# Substitutions in an antibody Fv directed at a PucR helix-turn-helix domain

The surface covered by the Fv was largely helical and rich in acidic side chains, with a pair of arginines and several nonpolar residues among them. It belonged to a PucR C-terminal helix-turn-helix domain-containing protein from Actinomycetes. All structures were computed, and each outcome came from comparing predicted interfaces rather than from measurement.

Target sequence: MVAGPVVSDLLAATRSAGAAAAGLKACTAWPDAPRPVLADDLLPERAMAGDPAAREQLVEEIYRPLEEAGSALLETLSVYLEQASSLEGAARMLFVHPNTVRYRLRRVTDVTGWSPSDVRSAFTLRIALILGRLADANILP

Starting Fv: VH: QVQLQESGPGLVKPSETLSLTCTVSGFSVSSYLWHWVRQAPGKGLEWLGVILPDGDTLYNTPFTSRLTISVDTSKNQFSLKLSSVTAADTAVYYCARDYRGRLDHWGQGTLVTVSS VL: EIVLTQSPDFQSVTPKEKVTITCRASQSVGRLLHWYQQKPDQSPKLLIKHAKRLESGIPSRFSGSGSGTDFTLTINSLEAEDAATYYCQQSYGPIRTFGQGTKLEIK

Predicted structure:
């Protein structure tokens, strides 16, 4: 484990030293993280470690855009993730054709830049859904 | 540290295929979305298309029959092919990285002139 | 196709003034509207994403607002280096589009 490359890469990828510092603390929660790892790639861990900028980013850059794009993107993503990332499982639960689910998930990637088919991205998307719902219920600090 | 560089012929004859390559350094081409955007001399930006990590593509409507975007992970490159070109296709062509919903890195652009 | 119409096409401006550029979409794009700056002979540079979120490294004199169909880019104390062409771009539709651009020149 080389701490120096991680710090350097986080600084290159972030807007502020605060995000880089929070990312360095959060790296502990993902020991197999790729090298280099970017601060945005650690958003779930940063949010769980109490970084308010990470919570805000997940809500404002993932949840809200999906909500505003409409066409049941939030619902489809939520069901897909609950169905073990199964297109056919999600299609069954939503009463739509699997191609409709495929189209909507591509829209999720297009809108947010996070692909539901990538395991790490799916985790980030799931945390964003949770935080967005908490924000709507006025529970987030 | 992160760099995108367009390369390819600067002159293409009418009716032939325009072919450009974007070479990516500093990160893996397989990890992000990649865009092509062009700008005719003295004109505005025109979005051409995007390739997604799973290899799927989306093209701007006027280009759907002529445009191919592809990726070569072994060379860390992605490419543009535009067939049946005319003088209207003369432009500076940019490649760009889409990182988490933003076009945050652009190549320097390369001028392609379509002329006999 | 989602058409983005910017106003004005061109504006001659004085340093330290407040400058406002608008972008109007032909249909709602939510907040999926982004702003870019392009200086002469340079590549475009992302300024603002999602209508109002300032990109890292962009000076705080830049701000964005709006949602739906009407968007505004504001420069709150223009500096000489801000002379450039500014573009809005939507990512709501699968097919992206750019506004026609707004050129700012220093008087």

Numbering ran sequentially along each chain. Binder residues carry the prefix HC (heavy chain) or LC (light chain), and unprefixed residues belong to the target. Each variant was built on and compared with the parent sequence, meaning the best design up to that point.

## CDR-H3 and CDR-L3

By the model's reckoning, the HC G101T variant was a far stronger binder than the starting Fv. The glycine in CDR-H3 had only grazed T112 and G113, whereas threonine rested against T112. Elsewhere, HC Y99 gained a hydrogen bond to D41, and HC F27 met P36 and L38. A small side chain may have both filled a gap and restrained a flexible loop. The substitution was carried forward.

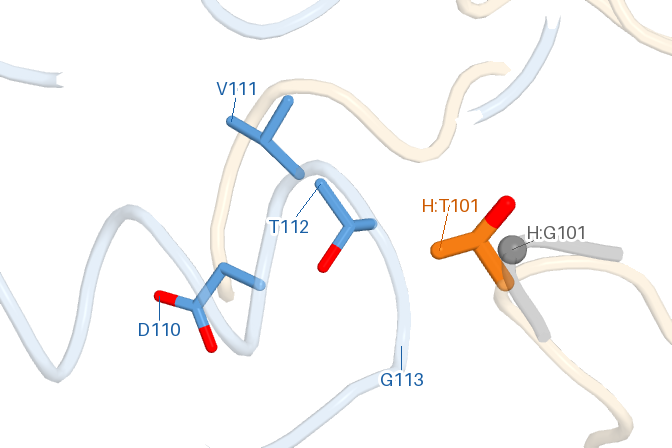
HC G101T beside target D110, V111, T112 and G113, with the old side chain in gray, the new one in orange and target residues in blue. Only one of the repeated predictions is pictured each time, with dashes for its possible hydrogen bonds; the text counts only contacts that most of the models share.

HC R102Q, when placed in the parent sequence, left predicted binding about where it was. The CDR-H3 arginine had formed salt bridges with D40 and E61, while glutamine found no lasting partner, and a few packing contacts elsewhere lapsed. LC R53, however, picked up a salt bridge to D40 and a contact with Q57, which may have compensated. The arginine was retained.

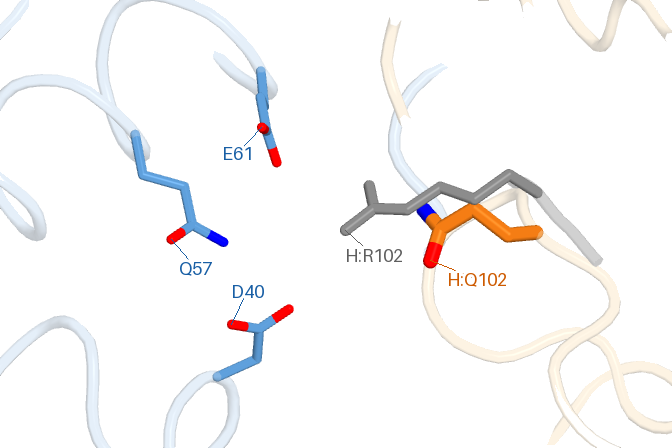
HC R102Q with target D40, Q57 and E61.

The LC S91D variant was predicted to bind the target far worse. The serine in CDR-L3 had made only glancing contact with D110. The variant could not be placed reliably on the target, so its contacts were unknown, although repulsion between the new carboxylate and D110 was a plausible cause. The serine stayed.

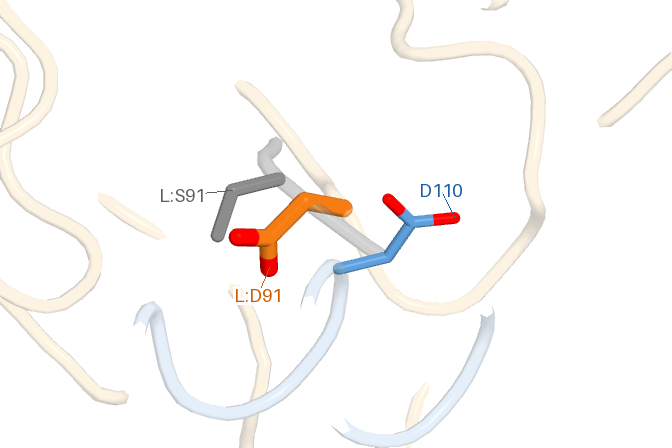
LC S91D with target D110.

An Fv carrying HC P53S, HC T101S and LC Y92F roughly matched the parent sequence in modelled binding. Neither residue at HC 53, in CDR-H2, engaged the target steadily. HC S101 preserved the contact with T112 and added a hydrogen bond to the V111 backbone. In CDR-L3, LC F92 lay against A69 and bonded to R107 through its backbone, as tyrosine had. The existing contacts thus survived, but no individual effect was isolated, and the set was not adopted.

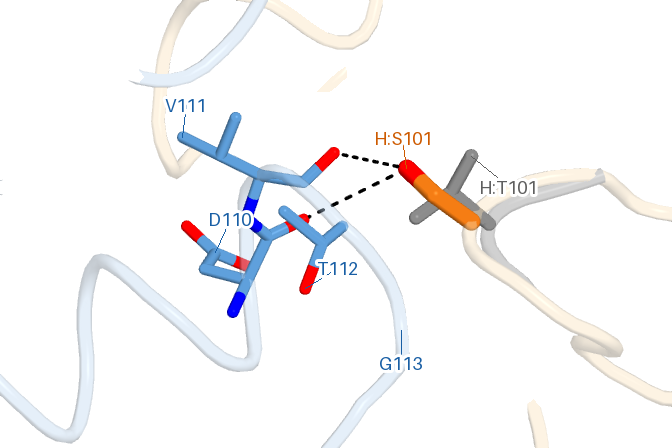
HC T101S with target D110, V111, T112 and G113.

## CDR-H2 and CDR-L1

For HC L58D, the computed change in binding was an increase. Leucine at this CDR-H2 position had made no persistent contact, whereas aspartate formed a salt bridge with R106, already the partner of HC D56. The added polar contact apparently outweighed the proximity of the like-charged D110, as well as a new approach of LC R31 to R64. This variant became the parent sequence.

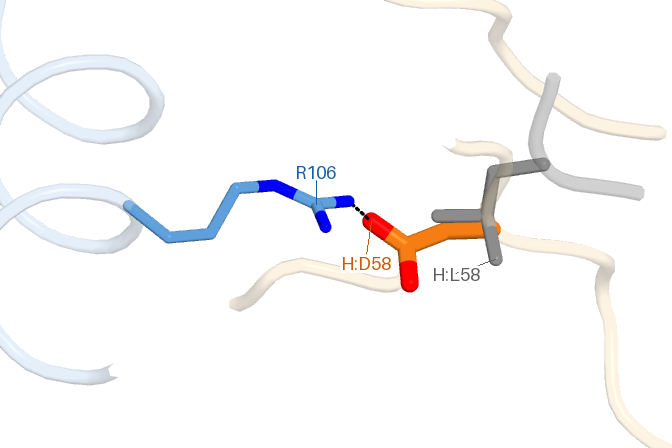
HC L58D with target R106.

With LC L32V, the predicted interaction was essentially undisturbed. The CDR-L1 leucine had spanned P65 and V111, and the shorter valine reached only P65. Salt bridges appeared between LC R53 and D40 and between LC R96 and D110, while that between HC R102 and E61 disappeared. These gains and losses may have cancelled, and the parent sequence was unchanged.

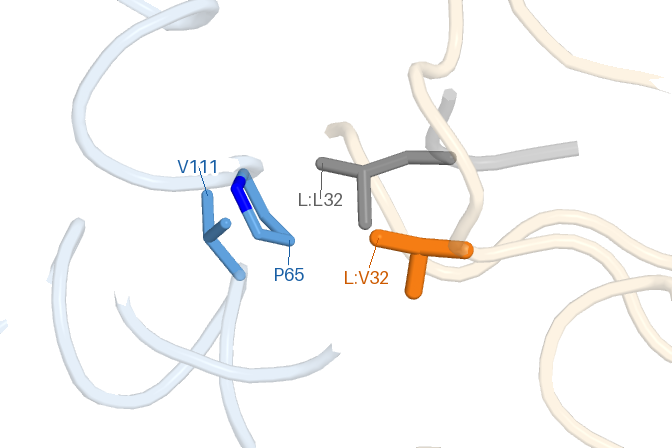
LC L32V with target P65 and V111.

The model rated the variant combining HC Y32D, HC L52Y and LC Y92F a stronger binder than the parent sequence. In CDR-H2, HC L52 had touched only R106, whereas tyrosine lay across R106, T109 and D110 and hydrogen-bonded to D110. HC Y32D removed a marginal CDR-H1 contact with L38, and LC Y92F preserved the contacts with A69 and R107. Among other shifts, LC R96 gained a salt bridge to D110 and LC L32 lost contact with P65. The new tyrosine offered the likeliest explanation, but it was not tested alone. All three substitutions were carried forward.

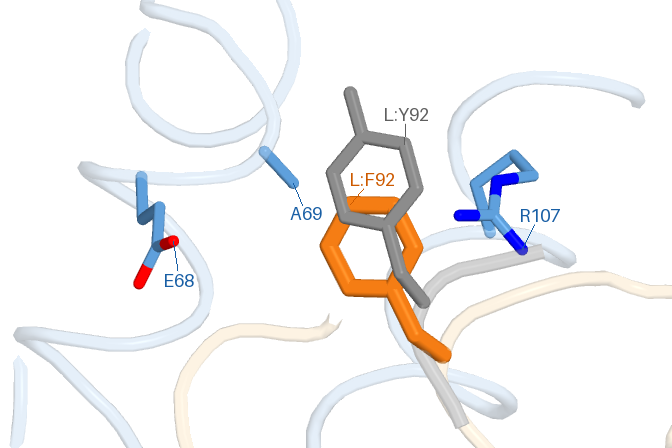
LC Y92F with target E68, A69 and R107.

Introducing HC D58T into the parent sequence produced no clear shift in computed binding. Threonine replaced the salt bridge to R106 with a hydrogen bond and removed the negative charge beside D110. A weaker attraction may have been balanced by less repulsion, suggesting that a neutral polar partner for R106 sufficed here. The aspartate was kept.

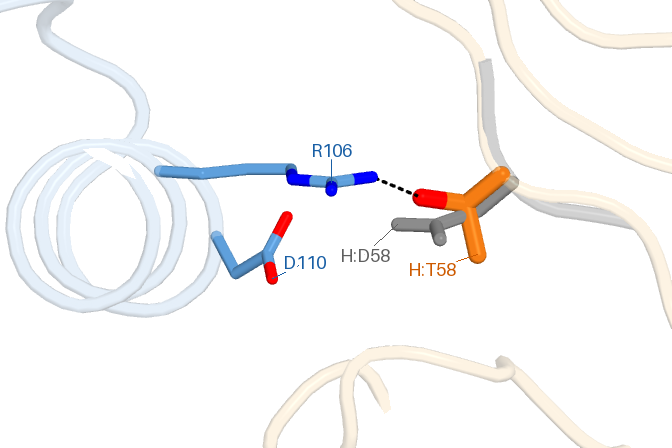
HC D58T with target R106 and D110.

## The acidic surface around D40, D41 and E61

The LC H50R variant was expected to bind the target about as well as the parent sequence. The CDR-L2 histidine had leaned on E61 and hydrogen-bonded to it. Arginine kept the packing, formed a salt bridge with E61 and bonded to the backbones of E61 and T112. Meanwhile, LC F92 reached V111 and LC R31 lost its bond to the E60 backbone. The contacts did not explain why this richer network brought no gain. Histidine remained in place.

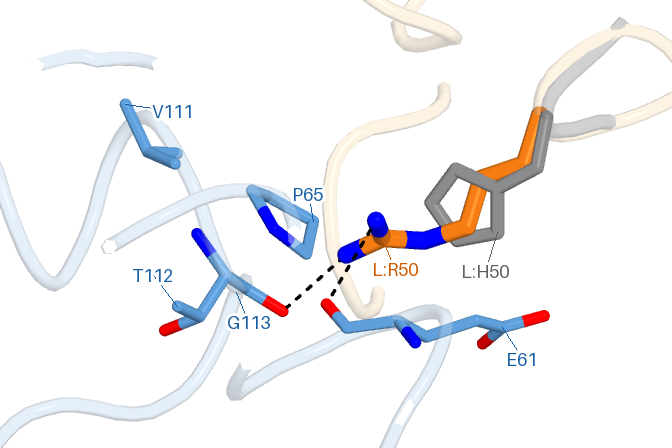
LC H50R with target E61, P65, V111, T112 and G113.

The binder bearing HC Y99R performed on a par with the parent sequence in predicted binding. The CDR-H3 tyrosine had covered L38 and D40 and hydrogen-bonded to D41. Arginine exchanged these contacts for a salt bridge with D41, and LC P94 settled against R107. Charge pairing seemed to be worth about as much as the contacts it replaced, and the substitution was set aside.

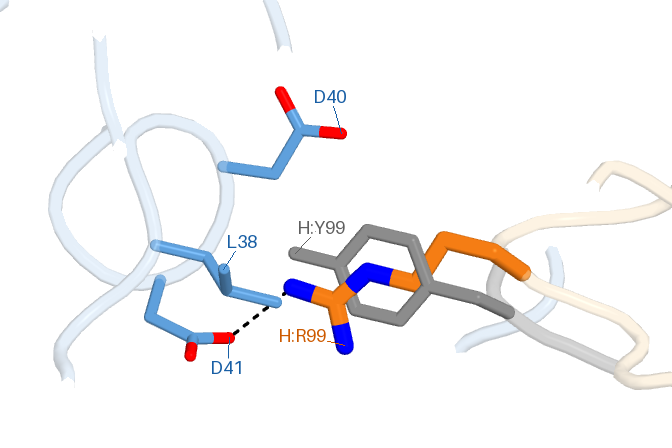
HC Y99R with target L38, D40 and D41.

For HC R100K, no appreciable change in binding was computed. Lysine lost the arginine's salt bridge to D41 but maintained the hydrogen bond to the G113 backbone and the contact with W114, and it also packed against G113. Its CDR-H3 neighbor HC Y99 gained a hydrogen bond to D40. Either long, basic side chain appeared able to engage this target loop, and arginine was retained.

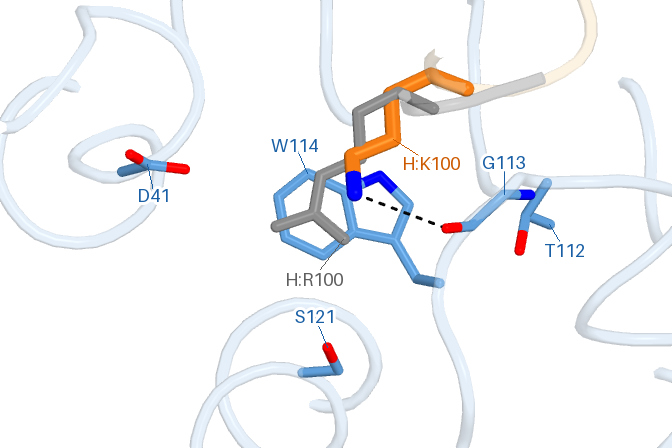
HC R100K with target D41, T112, G113, W114 and S121.

## CDR-H2 and the light-chain loops

Owing to the combination of HC Y52F, LC G93S and LC P94A, the modelled interaction was weakened. HC F52 still lay against R106 and T109 but, lacking the hydroxyl, lost the hydrogen bond to D110 along with the packing there. The two CDR-L3 positions only skimmed the target before and after, LC 93 at R107 and LC 94 at R107 and D110. Loss of the D110 contact may have been responsible, although replacing a glycine and a proline could also have altered the loop. None of the three was kept.

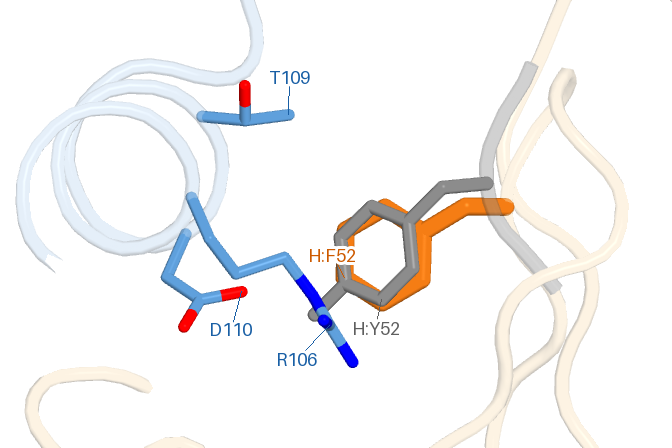
HC Y52F with target R106, T109 and D110.

In the model's estimation, LC L32V, now made in the updated parent sequence, gave a stronger binder. Leucine had contacted only V111 in this background, and valine contacted P65 instead. LC K52 gained a salt bridge to E56, LC R53 met Q57 and LC F92 met E68, while a few contacts lapsed, including that of HC Y52 with T109. The same substitution had been neutral before HC Y32D, HC L52Y and LC Y92F were introduced, so its value appeared to depend on context. One possibility was that valine now restored a P65 contact that it had previously only preserved. It was carried forward.

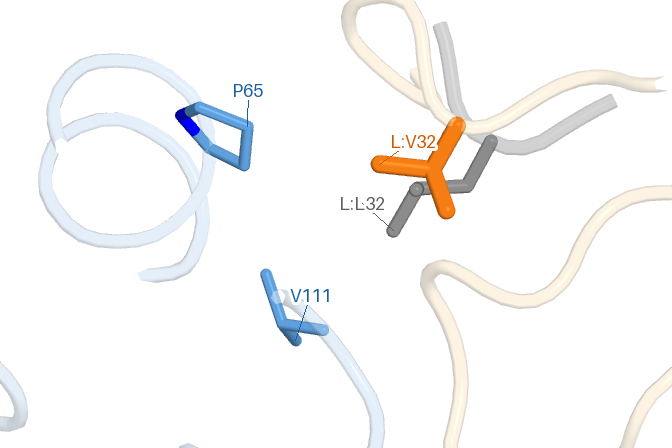
LC L32V with target P65 and V111.

LC R53P, when placed in the parent sequence, shifted predicted binding unfavorably. The CDR-L2 arginine had formed salt bridges with both D40 and E61 and rested against Q57, whereas proline scarcely reached E61. The adjacent salt bridge between LC K52 and E56 also vanished. Removing a positive charge from this acidic surface probably contributed, and proline may have distorted the loop as well. The arginine was retained.

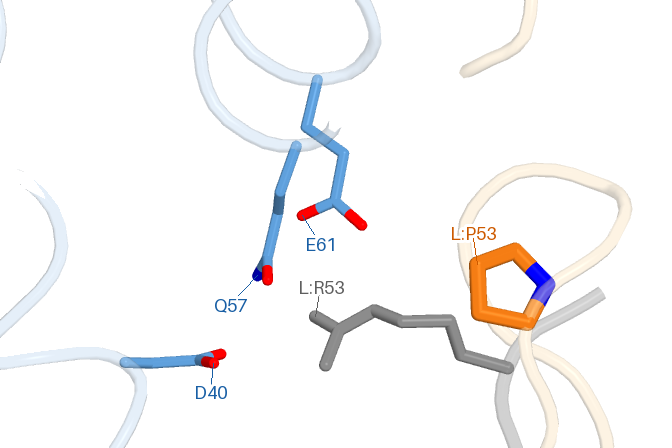
LC R53P with target D40, Q57 and E61.

## The complete interface

The highest-ranked design carried HC Y32D, HC L52Y, HC L58D, HC G101T, LC L32V and LC Y92F. It was predicted to bind far better than the starting Fv, and its interface was modelled with confidence.

Final Fv: VH: QVQLQESGPGLVKPSETLSLTCTVSGFSVSSDLWHWVRQAPGKGLEWLGVIYPDGDTDYNTPFTSRLTISVDTSKNQFSLKLSSVTAADTAVYYCARDYRTRLDHWGQGTLVTVSS VL: EIVLTQSPDFQSVTPKEKVTITCRASQSVGRVLHWYQQKPDQSPKLLIKHAKRLESGIPSRFSGSGSGTDFTLTINSLEAEDAATYYCQQSFGPIRTFGQGTKLEIK

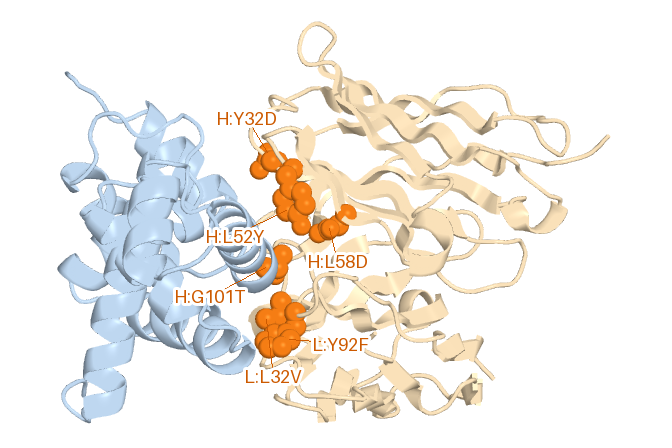
The whole final complex, with the target in pale blue, the binder in pale orange and side chains that differ from the start as orange spheres.

Overall, the predictions favored a binder that complemented the target's charges locally. Basic side chains faced the acidic surface, with LC R53 pairing with D40 and E61, LC K52 with E56, HC R100 with D41 and HC R102 with D40. This network tolerated glutamine at HC 102 or lysine at HC 100, and it gained nothing from further arginines at LC 50 or HC 99. Opposite R106, the predictions favored aspartate or threonine at HC 58, alongside HC D56. They also pointed to a tyrosine at HC 52 able to bond to D110, although that evidence came only from combined substitutions.

For packing, the preferred residues were a small side chain such as threonine at HC 101, against T112, and, in the final background, valine at LC 32, against P65. Either aromatic residue tried at LC 92 covered A69. The predictions disfavored glycine at HC 101, aspartate at LC 91 beside D110, proline at LC 53, and the joint replacement of HC Y52, LC G93 and LC P94 by phenylalanine, serine and alanine.